Side-chain replacements in a nanobody against a bacterial ASCH domain protein

The target was a bacterial ASCH domain-containing protein, or possibly one domain of it. Its site combined an N-terminal strand, loop and helix with loops and helices later in the chain, offering both charged and hydrophobic surfaces. None of these binders was made or assayed; all structures and outcomes were computed.

Target sequence: MKKIVVRFRAINKDTFRAIHDGVKTVETRAATSKYKSILAGDILVFVCGADRFERMIECVQYFADIPAMLAVISIERIMPGLKTLAEAEKVYHSFPGYKEKIKQFGIVAFELASI

Starting nanobody: QVQLQESGGGLVQAGGSLRLSCAASERSIKRFTVGWFRQGPGKEREFAAAIGGTERNTYYADSVKGRFTISRDNDKNTVYLQMNSLKPDDTAVYYCAAGIGNPDSNLFEEKQYLYWGQGTQVTVSS

Backbone model:
């Protein structure tokens, strides 16, 4: 059992809160080698400023790209407030290097245990 | 799609006040962080202020802290920027923008925002 820290910038507190409240139930990463050792039963530690909480990873799923992931997992569980593939792609591609990382490695989804 | 429309810009004397509005249509922006960016004459567009959706946390550039107040009314799908003690250096086109924050996002940077208004001119005379 490993603990992996996920830090939110303070300006992103809405998303941190959405995880805490069970609205966002899936966390994702480009599936680089650093994330391939993460297994079901491992713990994500979400941190925003002085606030923190933990969620167990219930399921780990790999996808070739964003369209493949969204065919299986509702965008509302990943990015509450977004509705379309185009919006999701724009968000992911805005992260430094993510368009190329996803193209090369795909995407990994961590489904979080219910509260 | 989200459509954003700024209003409330205009000409004002130094020391005066204006209130800008950013009204969203087609879709609720209650889960979006809304930011205000501004572009002065001959300058790059810069962050001014932002407000979170459900948490309503606020952030300000150092140049506007204590003078500008950002707020939102989710029932009206609108975000406001109250600008007090205006200075000539505040002269700019003001843009509102909506984005979603994730751990890898930096919502102080304009590239992180999904939707943009067309901008409203604020001119502060000396």
């Amino acid at each position: 059992m490993k603990k992996i820290v996920v830090r939110f910038r303070a300006i992103n507190k809405d998303t941190f809160r959405a995880i805490h409240d069970g609205v966002k139930t899936v966390e994702t990463r480009a599936a680089t080698s650093k994330y391939k050792s993460i297994l079901a039963g491992d713990i994500l530690v979400f941190v925003c400023g002085a606030d923190r909480f933990e969620r167990m990873i219930e399921c780990v799923q790999y996808f070739a790209d964003i369209p493949a992931m969204l065919a299986v997992i509702s965008i509302e569980r990943i990015m509450p407030g977004l509705k379309t593939l185009a919006e999701a792609e724009k968000v992911y591609h805005s992260f430094p290097g993510y368009k190329e990382k996803i193209k090369q490695f795909g995407i990994v989804a961590f489904e979080l245990a219910s509260i | 799609q989200v459509q954003l429309q700024e209003s409330g810009g205009g000409l004002v004397q130094a020391g005066g006040s204006l209130r800008l509005s950013c009204a969203a249509s087609e879709r609720s922006i209650k889960r979006f962080t809304v930011g205000w960016f501004r572009q002065g004459p001959g300058k790059e567009r810069e962050f001014a202020a932002a407000i979170g959706g459900t948490e309503r946390n606020t952030y300000y550039a150092d140049s506007v802290k204590g003078r500008f107040t950002i707020s939102r009314d989710n029932d009206k799908n609108t975000v406001y920027l109250q600008m007090n003690s205006l200075k000539p250096d505040d002269t700019a086109v003001y843009y509102c923008a909506a984005g979603i924050g994730n751990p890898d996002s930096n919502l102080f940077e304009e590239k992180q925002y999904l939707y943009w208004g067309q901008g409203t001119q604020v001119t502060v005379s000396s």

Numbering ran sequentially along each chain, without an antibody scheme. In the starting model, CDR1 met the target around G81, CDR2 lay against target A10 to R17, and CDR3 bridged both regions. Each design was built on the best design so far and compared with it.

The first design combined N102H and Q112N, and the calculation favored it. In CDR3, H102 kept the backbone hydrogen bond to target N12 and the packing against target F95. The shorter amide of N112 bonded to the side chain of target S94 as well as its backbone, which may have helped, though neither replacement was tried alone. Both were carried forward.

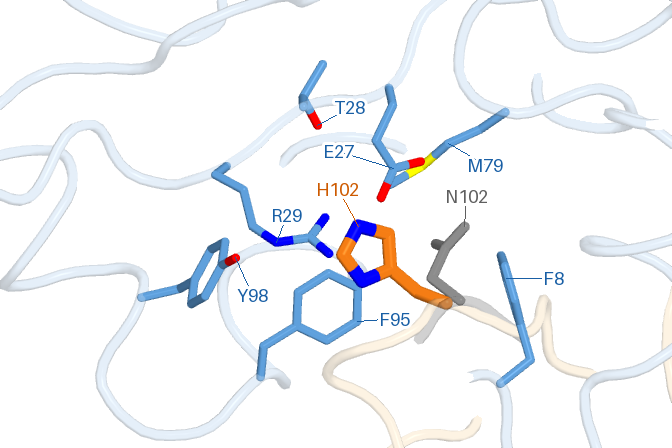
N102H near target F8, M79 and F95, with the old side chain gray, the new one orange and target residues blue. Dashes in these pictures mark polar contacts in a single prediction; the text counts only contacts that most of the models share.

R31Y with K111N was disfavored. Tyrosine in CDR1 lay against target P80 and G81 as arginine had, while binder position 111 stayed at the fringe near target S94. The contacts did not explain the result.

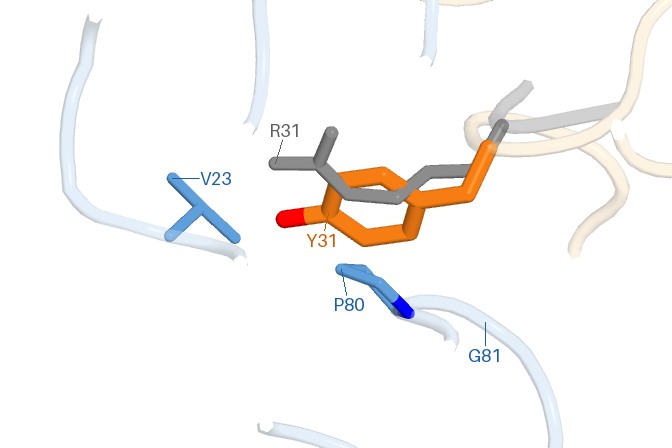
R31Y beside target V23, P80 and G81.

Pairing Y59F with L107E was strongly disfavored by the calculation. Without its hydroxyl, CDR2 residue 59 lost its hydrogen bond to the backbone of target A10. Binder E107 still touched target I11, but brought a charge to a hydrophobic contact. Either change could have been costly.

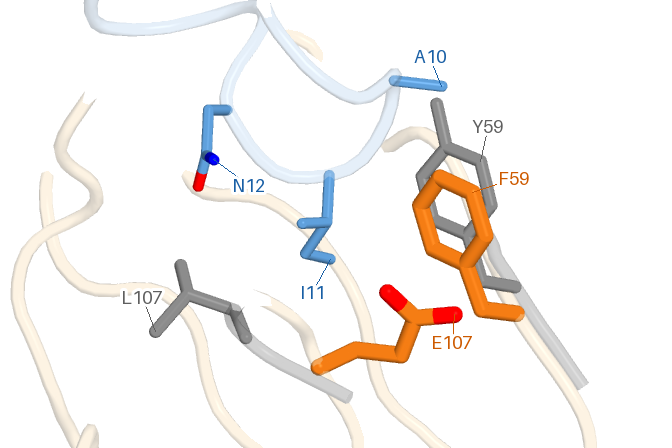
Y59F and L107E beside target A10, I11 and N12.

Next came Y59I and S105F, which the calculation strongly disfavored. Isoleucine kept contact with target I11 but no longer reached A10. In CDR3, position 105 lost its backbone hydrogen bonds to target R9 and N12, suggesting that the large ring pushed the loop away.

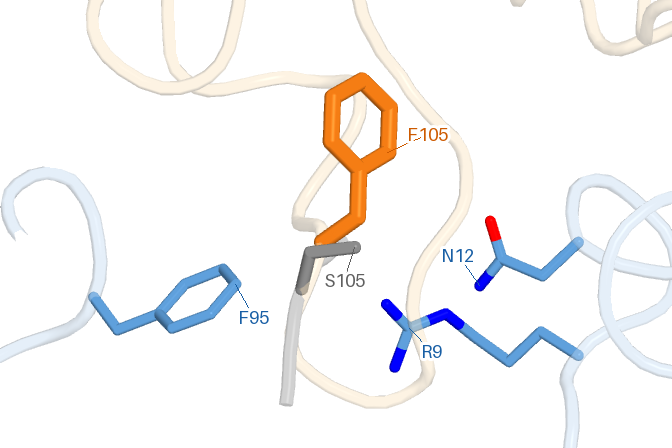
S105F near target R9, N12 and F95.

A design with the reversion H102N plus S105A was disfavored. Both positions kept their backbone hydrogen bonds, but alanine lacked serine's contact with target F95, and binder N112 lost its bond to the target S94 backbone. CDR3 may have sat less snugly.

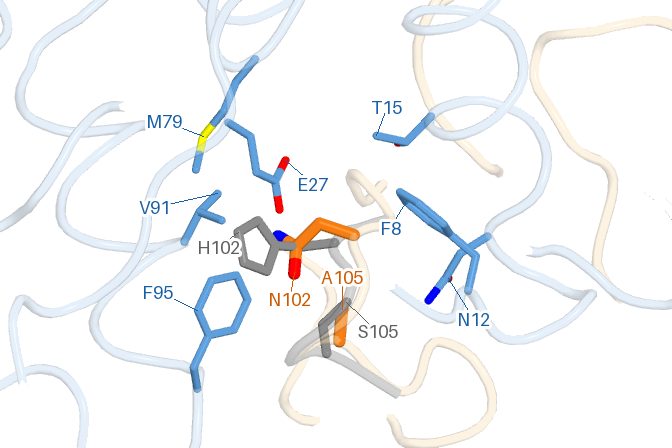
H102N and S105A among target F8, N12 and F95.

The calculation disfavored S105T together with F108G. Threonine preserved serine's contacts, whereas glycine removed the ring resting on target I11. That lost packing was a plausible cause, although hydrogen bonds to target D14 and S94 also disappeared elsewhere.

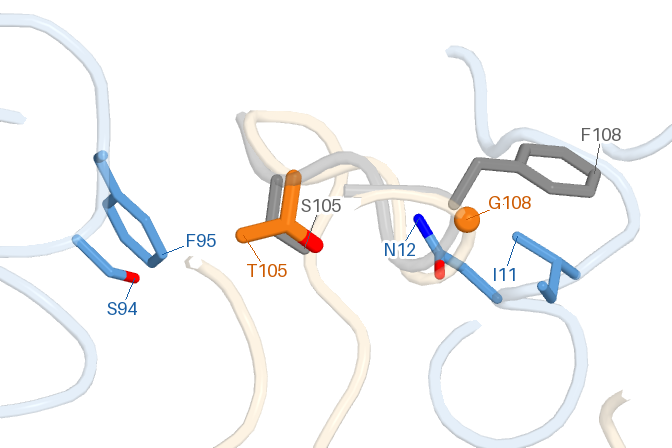
S105T and F108G near target I11, N12 and F95.

H102F with K111D was disfavored. Phenylalanine added contacts with target T15, M79 and V91, while binder D111 remained peripheral. Other binder residues lost contacts with target I11, S94 and Y98, so the extra packing may have come at the expense of the wider fit. The charge reversal could also have mattered.

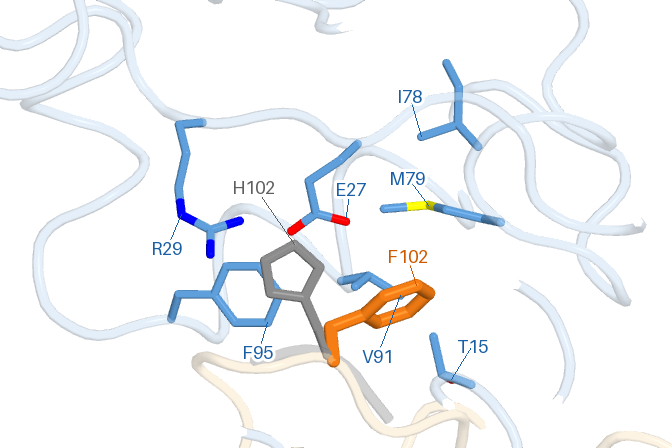
H102F among target T15, M79, V91 and F95.

Introducing P103E and L114Q gave a strongly disfavored design. Proline had fitted against target V6 and F8. Glutamate left F8 and formed a salt bridge with target R29, but also approached the like-charged target E27. Binder Q114 put a polar group near target V91 and lost the backbone bond to target K90. The new polar interactions apparently failed to repay these costs.

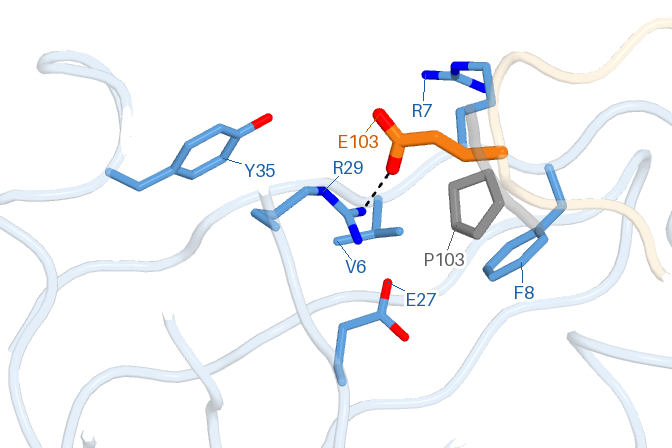
P103E near target V6, F8, E27 and R29.

T54I with F108M was favored by the calculation, and both were kept. In CDR2, isoleucine retained the backbone hydrogen bond to target D14 but gave up threonine's side-chain bond. Methionine only grazed target I11, where phenylalanine had packed. These losses offered no explanation for the predicted gain.

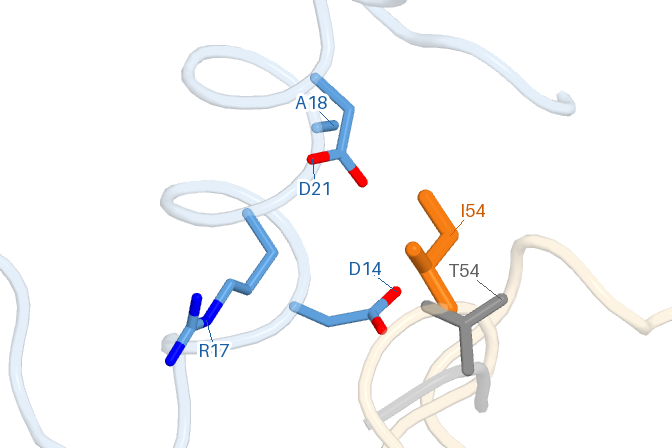
T54I beside target D14, R17 and A18.

I54V and D104S together left the prediction essentially unchanged and were not adopted. Valine held the same backbone bond to target D14. Serine stayed against target F95 but lost aspartate's hydrogen bond and packing with target Y98, suggesting that these were dispensable here, unless valine compensated.

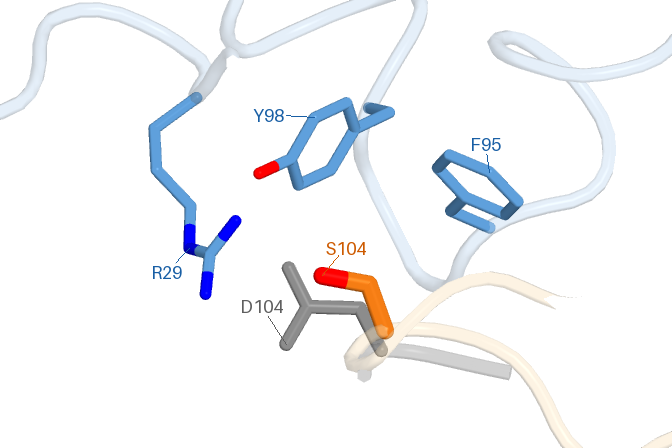
D104S near target R29, F95 and Y98.

The combination of G101H and L114M was strongly disfavored. Histidine kept the backbone bond to target T15, and methionine traded target V91 for L82. Binder F47 and A50 lost touch with target I11, as did binder P103 with target V6. Adding a side chain where glycine had none may have shifted the binder.

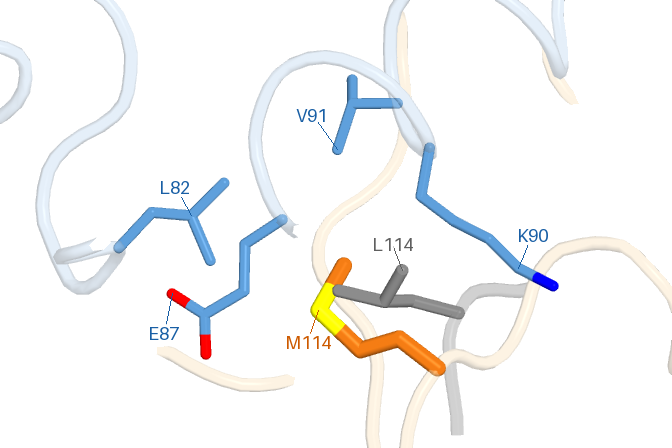
L114M among target L82, E87, K90 and V91.

The single replacement E55T was favored and joined the best design so far. Glutamate had formed a salt bridge with target R17, but sat beside the acidic target D14. Threonine gave up that bridge, kept the backbone bond, and added packing and a side-chain hydrogen bond to D14. A small, neutral hydroxyl side chain seemed better suited to this helix of mixed charge.

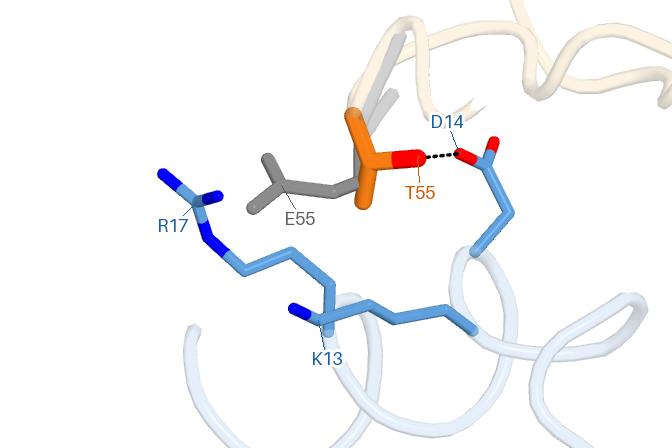
E55T beside target K13, D14 and R17.

With P103W and L114V, the design was disfavored. Tryptophan covered target V6 and F8 and reached R29, but the backbone bond to target R9 vanished, along with the salt bridge from binder D104 to R29. Valine fell short of target E87 and V91. One side chain may have been too large, or the other too small.

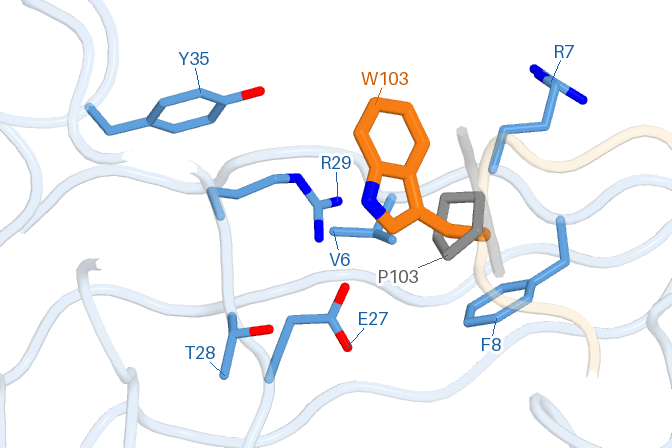
P103W near target V6, F8 and R29.

N106Y plus K111T was strongly disfavored by the calculation. Tyrosine leaned on target R9 as asparagine had, and binder position 111 still only brushed target S94. The direct contacts explained little, though binder D104 lost its bridge to target R29 and binder A50 left target I11.

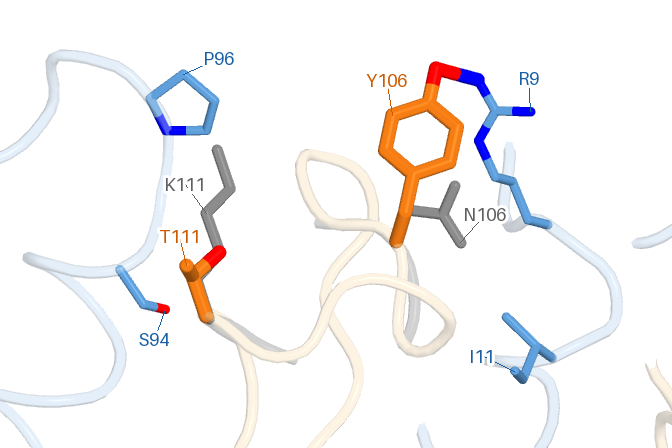
N106Y and K111T near target R9 and S94.

R27D and G101D made a strongly disfavored pair. In CDR1, arginine had bonded to the target G81 backbone and formed a salt bridge with target E87; aspartate made no lasting contact. Binder D101 gained hydrogen bonds to target N12 and T15 but placed an acid against target D14. Lost anchoring and charge repulsion were both plausible causes.

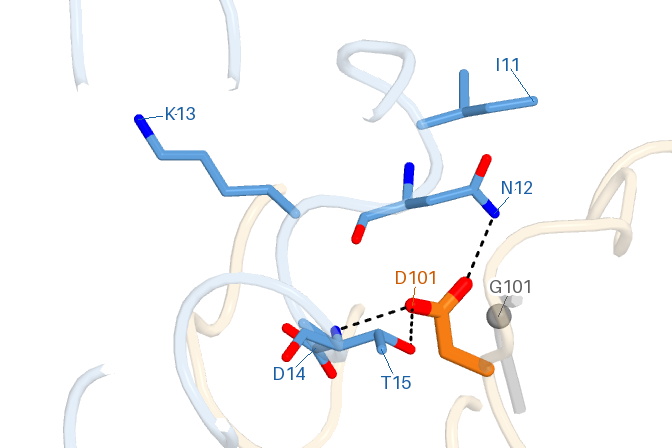
G101D beside target N12, D14 and T15.

The calculation strongly disfavored T33H with G52N. The small original residues had lain just at the edge of contact with target D14. The variant could not be placed reliably on the target, so its contacts were unknown, and crowding by the larger side chains remained a guess.

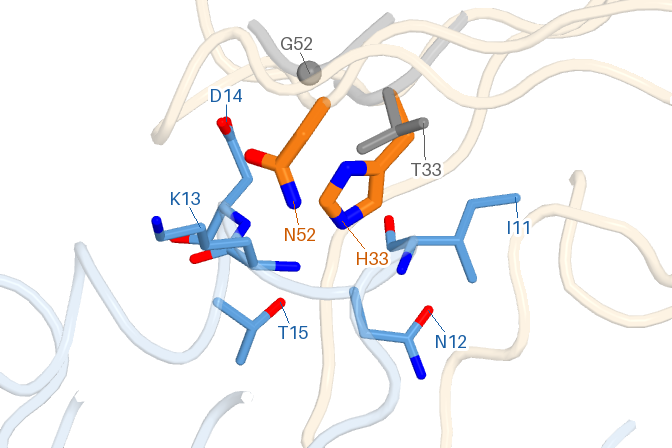
G52N and T33H, laid onto the earlier design's pose, near target I11, D14 and T15.

On its own, N112K was disfavored. Asparagine had hydrogen-bonded to the backbone and side chain of target S94, whereas lysine merely rested against it. Binder D104 also lost its links to target R29 and Y98. A short amide appeared to match this spot better than a long, charged chain.

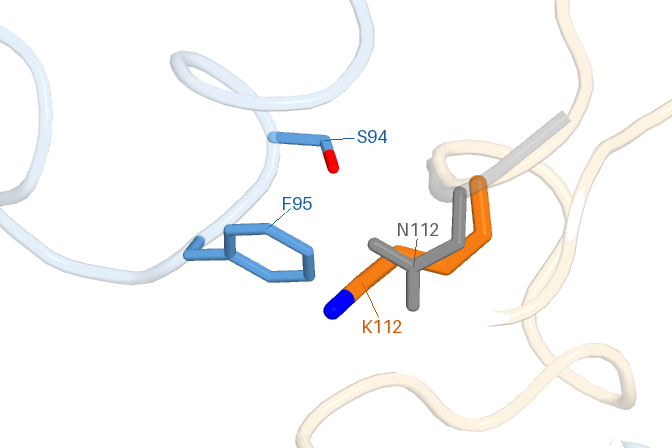
N112K beside target S94 and F95.

R31Y with R56G was neither favored nor disfavored, and was set aside. Tyrosine reproduced arginine's packing on target V23, P80 and G81, while binder position 56 stayed marginal to target D14. This hinted that K111N had contributed to the earlier R31Y result, but the backgrounds differed, and new packing by binder I54 could have masked a cost here.

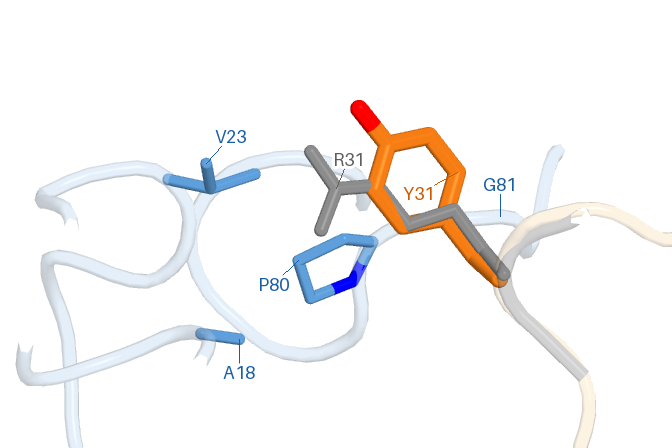
R31Y near target A18, V23, P80 and G81.

The best design overall carried T54I, E55T, N102H, F108M and Q112N. The calculation strongly favored it over the start, and its interface was predicted with confidence.

Final nanobody: QVQLQESGGGLVQAGGSLRLSCAASERSIKRFTVGWFRQGPGKEREFAAAIGGITRNTYYADSVKGRFTISRDNDKNTVYLQMNSLKPDDTAVYYCAAGIGHPDSNLMEEKNYLYWGQGTQVTVSS

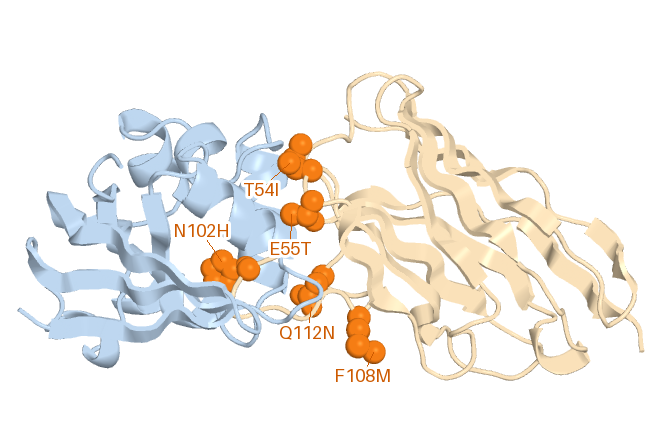
The final complex, with the target pale blue, the binder pale orange and side chains that differ from the start as orange spheres.

Taken together, the predictions favored a binder whose CDR3 backbone lay close against target R9, N12 and T15, with compact residues at binder G101, P103 and S105 and histidine at 102. They favored short, neutral hydrogen-bonding side chains at binder T55, facing target D14, and binder N112, facing target S94. Only those two preferences were isolated by single replacements; the rest were inferred from pairs.

The favored designs also covered target I11 with binder Y59 and L107, set binder L114 against target V91, and paired binder R27 with target E87. Binder positions 54, 56 and 104 appeared more tolerant. The predictions argued against added bulk at binder positions 33, 52, 101, 103, 105 and 106, and against acids at 27, 101, 103 and 107, even where a replacement created new contacts.